Mutating an antibody Fv against a DNA-packaging protein

Our target is a DNA-packaging protein, with this sequence: MAVGDEYLASVRHSVRLSSTVHDGELTDLINAARADLVLGGVLEAKANDETDPLIKKAVTTYVKAEFGLDNEDADRLRASYKEQRNGLSLSDSYIAAEGG

Our starting Fv, with VH and VL each numbered sequentially, is: VH: QVQLVQSGAEVKKPGASVKVSCKASGYTFNDYFINWMRQAPGQGLEWMGWILPSVDYATYADKFQGRVTFTLDTSISTAYMELSRLRSDDTAVYYCARLVPRVRYRRIDKWGQGTLVTVSS VL: DVVMTQSPLSLPVTLGQPASISCRSSQSLLFILGLTDLHWYLQKPGQSPQLLIYLGSNRYWGVPDRFSGSGSGTDFTLKISRVEAEDVGVYYCMQKWGSTHTFGQGTKLEIK

Structure prediction before any mutation:
Amino acid sequence: MAVGDEYLASVRHSVRLSSTVHDGELTDLINAARADLVLGGVLEAKANDETDPLIKKAVTTYVKAEFGLDNEDADRLRASYKEQRNGLSLSDSYIAAEGG
Amino acid sequence: QVQLVQSGAEVKKPGASVKVSCKASGYTFNDYFINWMRQAPGQGLEWMGWILPSVDYATYADKFQGRVTFTLDTSISTAYMELSRLRSDDTAVYYCARLVPRVRYRRIDKWGQGTLVTVSS
Amino acid sequence: DVVMTQSPLSLPVTLGQPASISCRSSQSLLFILGLTDLHWYLQKPGQSPQLLIYLGSNRYWGVPDRFSGSGSGTDFTLKISRVEAEDVGVYYCMQKWGSTHTFGQGTKLEIK
């Protein structure tokens, strides 16, 4: 689904931008993060839930890791993102019921 | 029951484009990835990429980057693969397949019937 | 770039005898919870591929228990305890982690 304006603005500010010039790239990275969460087992509805603070933290961490050309923190941020994704994938609140 | 039904065979000339459809039924279309593969005559399976309908996000294998586009019409539960600037070595059967993204059931479990695309002068 | 290498590429087998197919990945396929992101497919003559084994060792719905998958890390095996005529076709191993070469080359199983 479309990325909400407030969600996009929050992510924009997390990468130290005030201009909307890069909103296309930020939107693509948000969607990439959502797709990666779903690939890792997070329910689609949860990955797209812009009100969930743990999802927002994971998405924001992913975008911070991947945005820009020279990111000295990229490896640390990628490791943090993977830990957050794996934690969500092990939580009953974020995955499909077992057995299916 | 889960089904993926693909469009019919196509004959194209080099330089043309082809668009293959994949209509899904029997499950919640938006919750699952659609993968695209191809298989040249007498050859093995080759992965082309995937699209996730719920996010409308696609990724492509490096070999096809710039020539392939995945699109969707979620109102009719249909995925599309368009391959441009066709060459004779693009002659293959093209498959769509569903990936289940659940941690303990992660798998590609349902395949379309395949679509033969023949590229000849 | 994960490369999947199968052996043998051709496997003639006598009916009722066991068969074994190897698959090696260029990188570890270990996923969370000790799961292995390695899958096996059979493509019977003239058909689409069908899933046999997912996540290393789990049989898909309707797959006979004579099929089993094993292995870890980078080395994996599909075993058929007693080959039947319906088992003829090409077997593929596959992994799904961002590589352009996610399938092995295929192993053609034939009855001698």
């Amino acid at each position: 689904m479309a990325v909400g304006d407030e969600y996009l603005a929050s992510v924009r500010h997390s990468v130290r931008l005030s201009s909307t010039v890069h909103d296309g790239e930020l939107t693509d990275l948000i969607n990439a993060a959502r797709a990666d969460l779903v690939l890792g087992g997070v329910l689609e509805a949860k990955a797209n839930d812009e009100t969930d603070p743990l999802i927002k933290k994971a998405v924001t961490t992913y975008v911070k890791a991947e945005f820009g050309l020279d990111n000295e923190d990229a490896d640390r941020l990628r490791a943090s993102y993977k830990e957050q994704r794996n934690g969500l994938s092990l939580s009953d609140s974020y995955i499909a019921a077992e057995g299916g | 029951q889960v089904q993926l039904v693909q469009s019919g065979a196509e004959v194209k000339k080099p330089g043309a484009s082809v668009k293959v459809s994949c209509k899904a039924s029997g499950y919640t279309f938006n919750d699952y990835f659609i993968n695209w593969m191809r298989q040249a005559p007498g050859q093995g399976l080759e992965w082309m990429g995937w699209i996730l309908p719920s996010v409308d996000y696609a990724t492509y294998a490096d070999k096809f980057q710039g020539r392939v586009t995945f699109t969707l019409d979620t109102s009719i539960s249909t995925a599309y693969m368009e391959l441009s600037r066709l060459r004779s070595d693009d002659t293959a059967v093209y498959y769509c397949a569903r990936l289940v993204p659940r941690v303990r059931y992660r798998r590609i479990d349902k395949w379309g019937q395949g679509t033969l695309v023949t590229v000849s002068s | 770039d994960v490369v999947m290498t199968q052996s043998p590429l051709s496997l003639p087998v006598t009916l009722g005898q066991p068969a074994s197919i190897s698959c090696r990945s260029s990188q570890s396929l270990l996923f969370i919870l000790g799961l292995t992101d390695l899958h096996w497919y059979l493509q019977k003559p003239g058909q689409s591929p069908q899933l046999l084994i997912y996540l290393g060792s789990n049989r898909y719905w309707g797959v006979p228990d004579r099929f089993s998958g094993s292995g870890s890390g980078t080395d994996f095996t599909l075993k058929i305890s007693r080959v039947e005529a319906e088992d003829v076709g090409v077997y593929y191993c596959m992994q799904k982690w961002g590589s352009t070469h996610t399938f092995g080359q295929g192993t053609k199983l034939e009855i001698k």

Every structure and outcome here is a computed prediction, and none has been tested at the bench.

1. We begin in CDR-L1 with VL Ile32Asn. The isoleucine rests against Asn86, Ser89 and Leu90 on a target helix. The result is a predicted loss, so the starting design remains our baseline. With asparagine, the Fv cannot be placed on the target with confidence, leaving no new contacts to read. A small polar amide is probably a poor substitute for hydrocarbon beside the target's leucine.

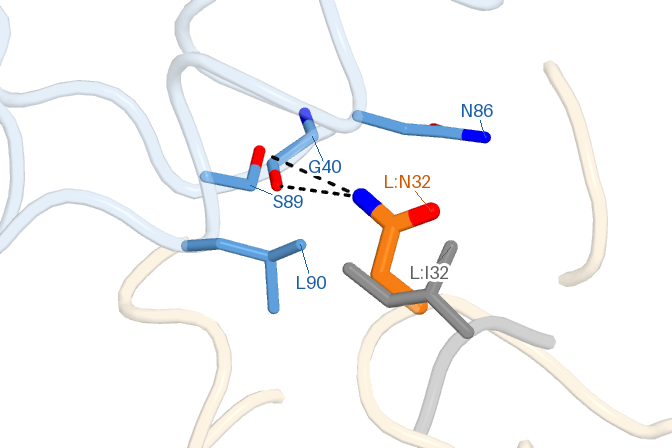
VL Ile32Asn, with the old side chain in gray, the new one in orange, and target Gly40, Asn86, Ser89 and Leu90 in blue. Each close-up shows one of several predicted models, with close polar atoms joined by dashes; some don't hold up in repeat predictions, and the text doesn't count them.

2. Next is VL Lys96Ile, in CDR-L3, where the lysine has no consistent contact with the target. This brings a predicted gain and becomes the baseline. Isoleucine makes no consistent contact either, but elsewhere VL Phe31 now meets target Gly40, and VH Ser54 gains a backbone hydrogen bond to target Asn48. The benefit seems indirect, perhaps through better packing within the antibody that positions its loops.

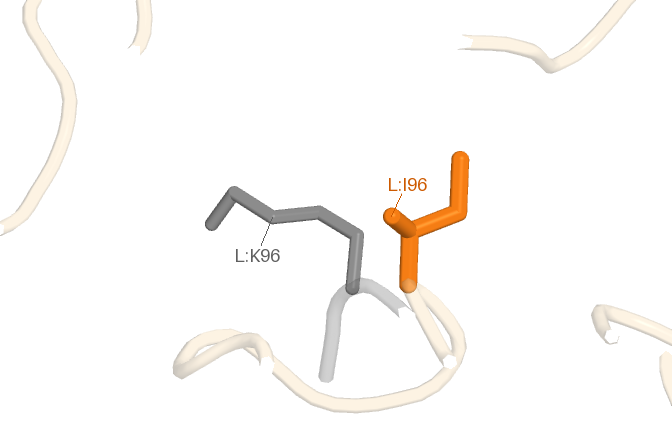
VL Lys96Ile, with no target residue near enough to be drawn.

3. In CDR-H3, VH Arg106Lys replaces an arginine that hydrogen-bonds to the backbone of target Leu39. We get a predicted gain and carry the lysine forward. It packs against Leu39, while VH Arg104 adds packing against target Glu98. Both side chains are positive, so the difference may lie in shape, with lysine's slimmer tip fitting more easily than a broad guanidinium group.

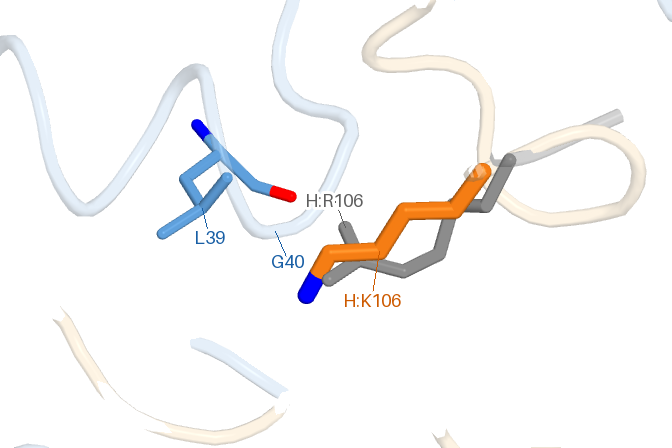
VH Arg106Lys beside target Leu39 and Gly40.

4. Now take VH Phe33Ile, in CDR-H1, where the ring lies against target Val38 and Leu39. The predicted loss is large. No reliable arrangement of the complex emerges. Isoleucine is hydrophobic too, which suggests that covering these two aliphatic residues depends on the reach and flat face of the ring.

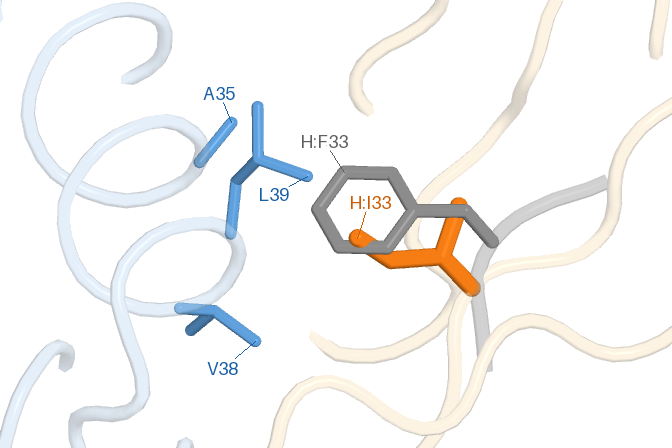
VH Phe33Ile with target Ala35, Val38 and Leu39.

5. VH Tyr57Met changes a CDR-H2 tyrosine that lies along target Asn31, Ala32 and Ala35. Here we see a large predicted loss against the baseline. The placement of the Fv becomes too uncertain to assign contacts. Small alanines leave a shallow surface on a helix, and a rigid ring plausibly covers it better than a flexible methionine.

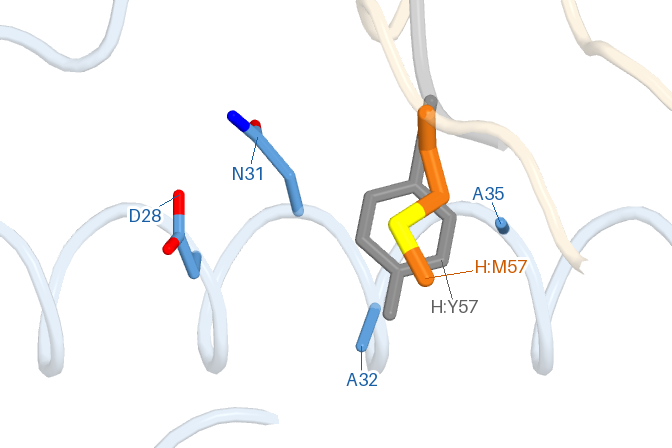
VH Tyr57Met with target Asp28, Asn31, Ala32 and Ala35.

6. Back in CDR-L1, we try VL Phe31Leu. In the baseline, this phenylalanine sits against target Gly40. The mutation produces a large predicted loss. Leucine has no lasting contact with the target, although VH Tyr105 picks up target Glu98. Glycine leaves the backbone exposed for a ring to lie on, and leucine is probably too short to get there.

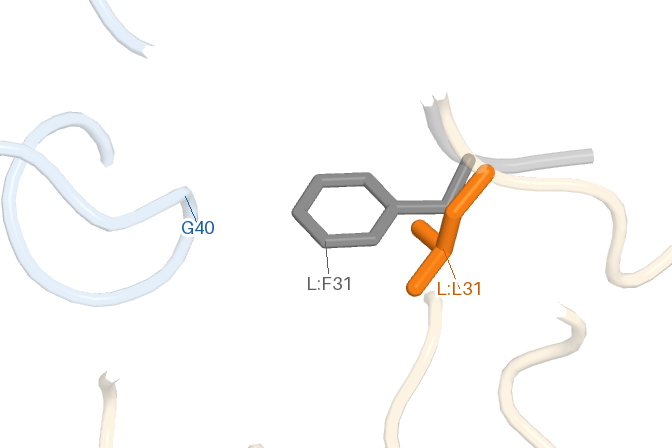
VL Phe31Leu and target Gly40.

7. Two positions along, VL Leu33Ile swaps a leucine that touches target Leu90 for its isomer. The outcome is a predicted loss. Isoleucine only grazes Leu90, and the packing against target Glu98 passes from VH Arg104 to VH Tyr105. Moving the branch nearer the backbone likely takes bulk away from the point of contact.

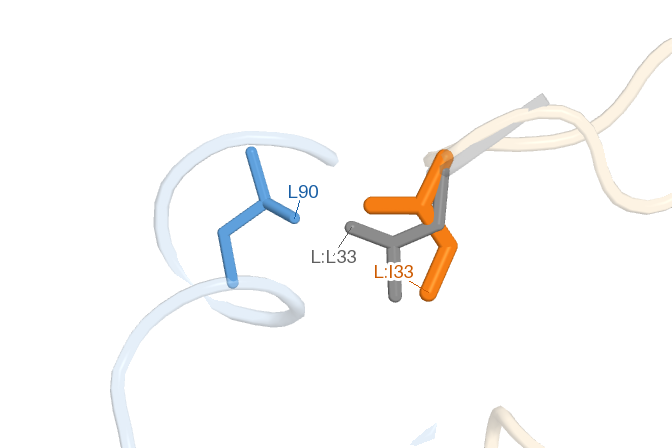
VL Leu33Ile and target Leu90.

8. VH Val55Tyr takes us to CDR-H2, where the valine contacts target Asn31 and Arg34. Compared with the baseline, this is a predicted loss. The tyrosine reaches target Met1, Arg34, Ala35 and Asn48, with a hydrogen bond to the last. Among other shifts, VH Ser54 trades packing for a hydrogen bond at target Glu44, and neither VH Tyr55 nor VH Tyr57 packs against Asn31. The new contacts may come at the cost of unsettling well-placed neighbors.

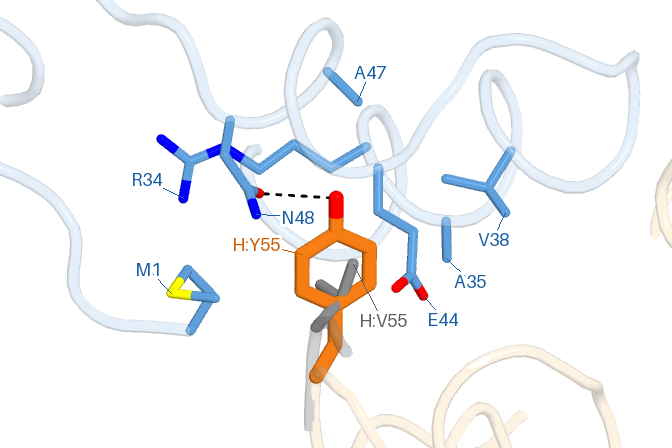
VH Val55Tyr among target residues including Met1, Arg34, Ala35 and Asn48.

9. With VL Gly98Met, we add a side chain to a CDR-L3 position that just brushes target Leu39. A predicted loss follows. Methionine's contact with Leu39 is equally marginal, while VH Lys106 loses its packing on that residue and VL Phe31 comes off target Gly40. The added bulk, or the loss of glycine's backbone freedom, may displace the surrounding loops.

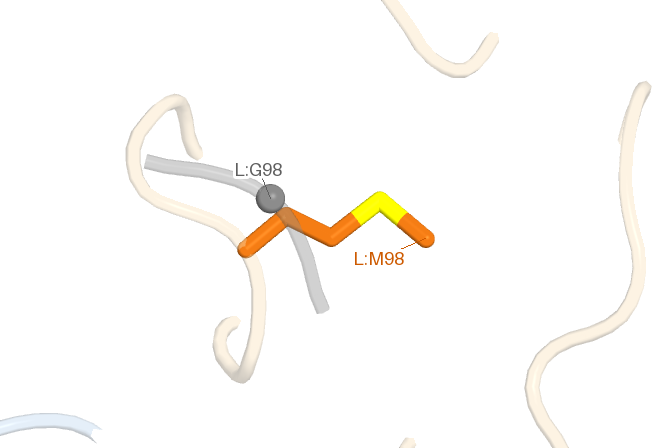
VL Gly98Met, with no target residue within drawing range.

10. In the same loop, VL His101Tyr replaces a histidine at the fringe of target Leu39. This design shows a large predicted loss. Tyrosine still hardly reaches Leu39. VH Pro101 gains a backbone hydrogen bond with target Gly41, but packing is lost between VL Phe31 and target Gly40, VL Ile32 and target Ser89, and VH Arg104 and target Glu98. Such scattered changes suggest that the larger ring alters how the Fv sits.

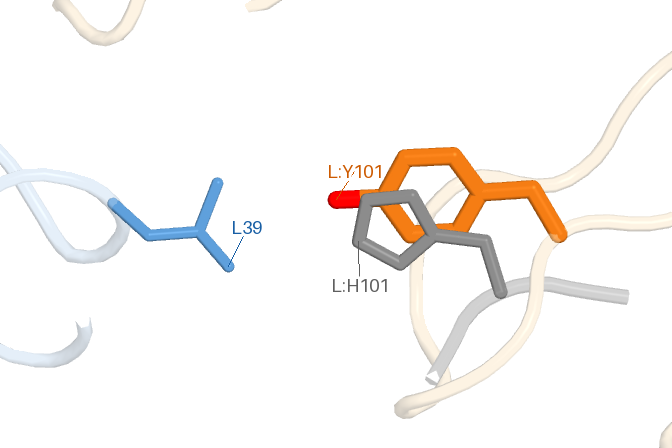
VL His101Tyr and target Leu39.

11. Staying in CDR-L3, consider VL Ser99Arg. The serine makes only glancing contact with target Asp36 and Leu39. The prediction is essentially unchanged, and we keep the baseline. You might expect a salt bridge to Asp36, but arginine forms no persistent contact with the target, perhaps because its long side chain stays in solvent.

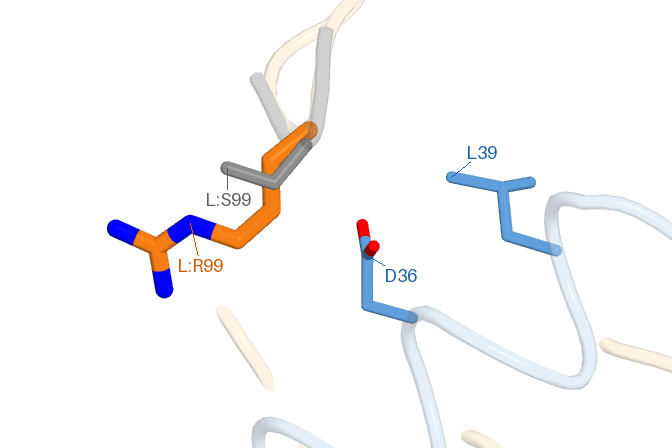
VL Ser99Arg with target Asp36 and Leu39.

12. VH Leu52Tyr alters a CDR-H2 leucine seated against target Ala35 and Val38. It comes out as a large predicted loss. Tyrosine keeps both contacts and adds target Glu44, and VH Phe33, Trp50 and Ser54 gain interactions as well. VH Tyr57, however, loses Ala35. Crowding of that neighbor is one possibility, but the contacts alone do not explain so large an effect.

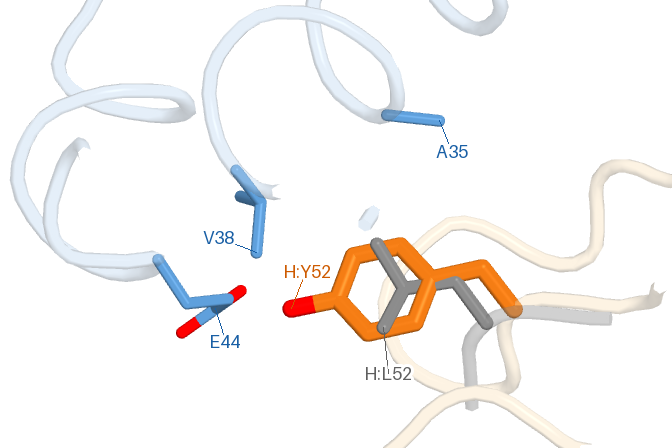
VH Leu52Tyr with target Ala35, Val38 and Glu44.

13. VL Ser99Phe returns to the CDR-L3 serine that skims target Asp36 and Leu39. The design gives a predicted gain and becomes our baseline. Phenylalanine packs against target Ala32 and Asp36. A rigid ring seems able to cover a stretch of helix that serine is too small to fill and where arginine does not settle, even though one of the residues there is acidic.

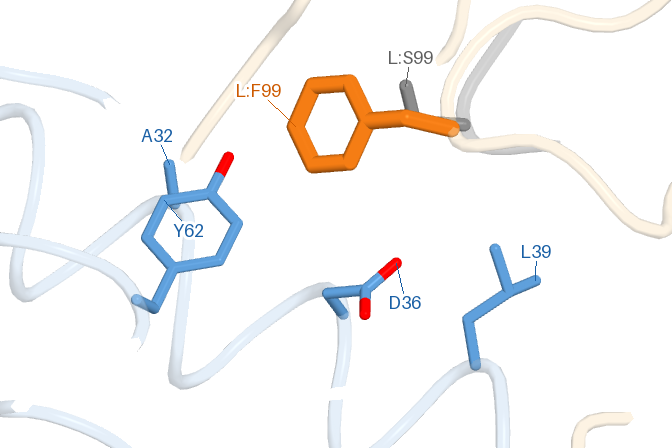
VL Ser99Phe with target Ala32, Asp36, Leu39 and Tyr62.

14. VL Ile32Trp revisits the CDR-L1 isoleucine on target Asn86, Ser89 and Leu90. We find a large predicted loss. Tryptophan touches the same residues, and VH Tyr105 adds contact with target Glu98, so the contacts offer no clear cause. Taken with the asparagine design, this suggests a site that prefers a side chain both nonpolar and compact.

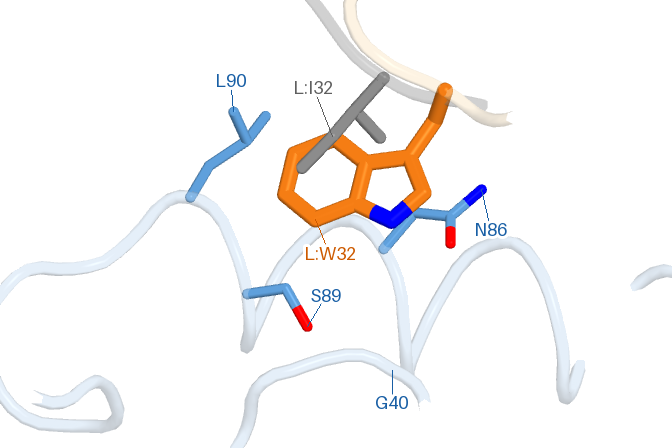
VL Ile32Trp with target Gly40, Asn86, Ser89 and Leu90.

15. In CDR-H3, VH Pro101Glu replaces a proline resting on target Val38. The result is a large predicted loss, and the baseline stands. The modelled complex is too uncertain to show what glutamate touches. Proline probably helps hold the loop's shape, whereas glutamate would loosen it and bring a charge up to a hydrophobic residue.

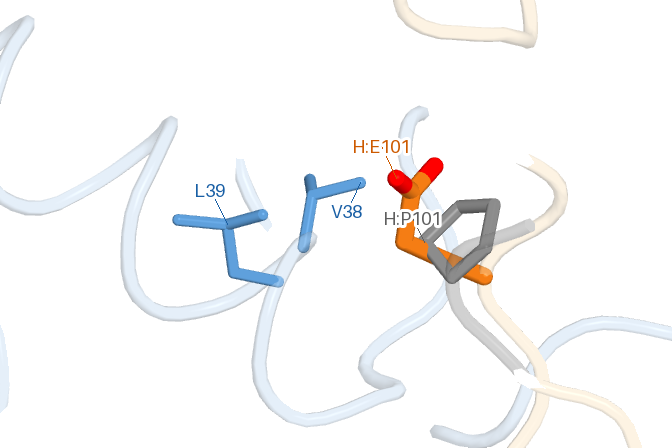
VH Pro101Glu with target Val38 and Leu39.

The best overall is design 13, which combines VL Lys96Ile, VH Arg106Lys and VL Ser99Phe. It shows a large predicted gain over the start, and its interface is modelled with confidence.

Its sequence is: VH: QVQLVQSGAEVKKPGASVKVSCKASGYTFNDYFINWMRQAPGQGLEWMGWILPSVDYATYADKFQGRVTFTLDTSISTAYMELSRLRSDDTAVYYCARLVPRVRYKRIDKWGQGTLVTVSS VL: DVVMTQSPLSLPVTLGQPASISCRSSQSLLFILGLTDLHWYLQKPGQSPQLLIYLGSNRYWGVPDRFSGSGSGTDFTLKISRVEAEDVGVYYCMQIWGFTHTFGQGTKLEIK

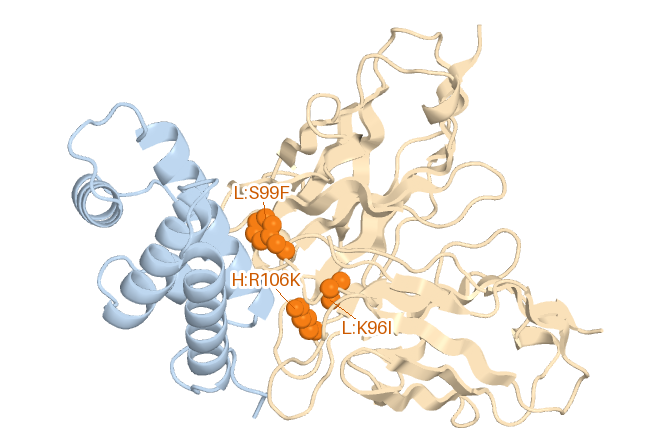
The whole final complex, with the target in pale blue, the Fv in pale orange, and the side chains that differ from the start as orange spheres.

So what does this target want from a binder? The predictions favor close-fitting, largely nonpolar coverage of its helix from Asn31 to Gly40. That means aromatic rings at VH Phe33, VH Tyr57, VL Phe31 and VL Phe99, with smaller side chains at VH Leu52, Val55 and Pro101. VH Trp50 also contacts this helix, though we have not varied it. At VH 106, lysine is favored over arginine, and in the best design it both packs against target Leu39 and hydrogen-bonds to its backbone.

At the target's second patch, Asn86, Ser89 and Leu90, the predictions favor the particular aliphatic shapes of VL Ile32 and Leu33. VH Arg104 supplies a modelled salt bridge to target Glu98, whose contribution is untested. Away from direct contact, isoleucine is preferred to lysine at VL 96.

What the predictions discourage is replacing the rings at VH 33, VH 57 or VL 31 with nonaromatic side chains, putting polar residues at VL 32 or VH 101, and adding bulk at VH 52, VH 55, VL 32, VL 98 or VL 101. They favor a larger side chain where, like VL Phe99, it adds packing and leaves its neighbors' contacts intact.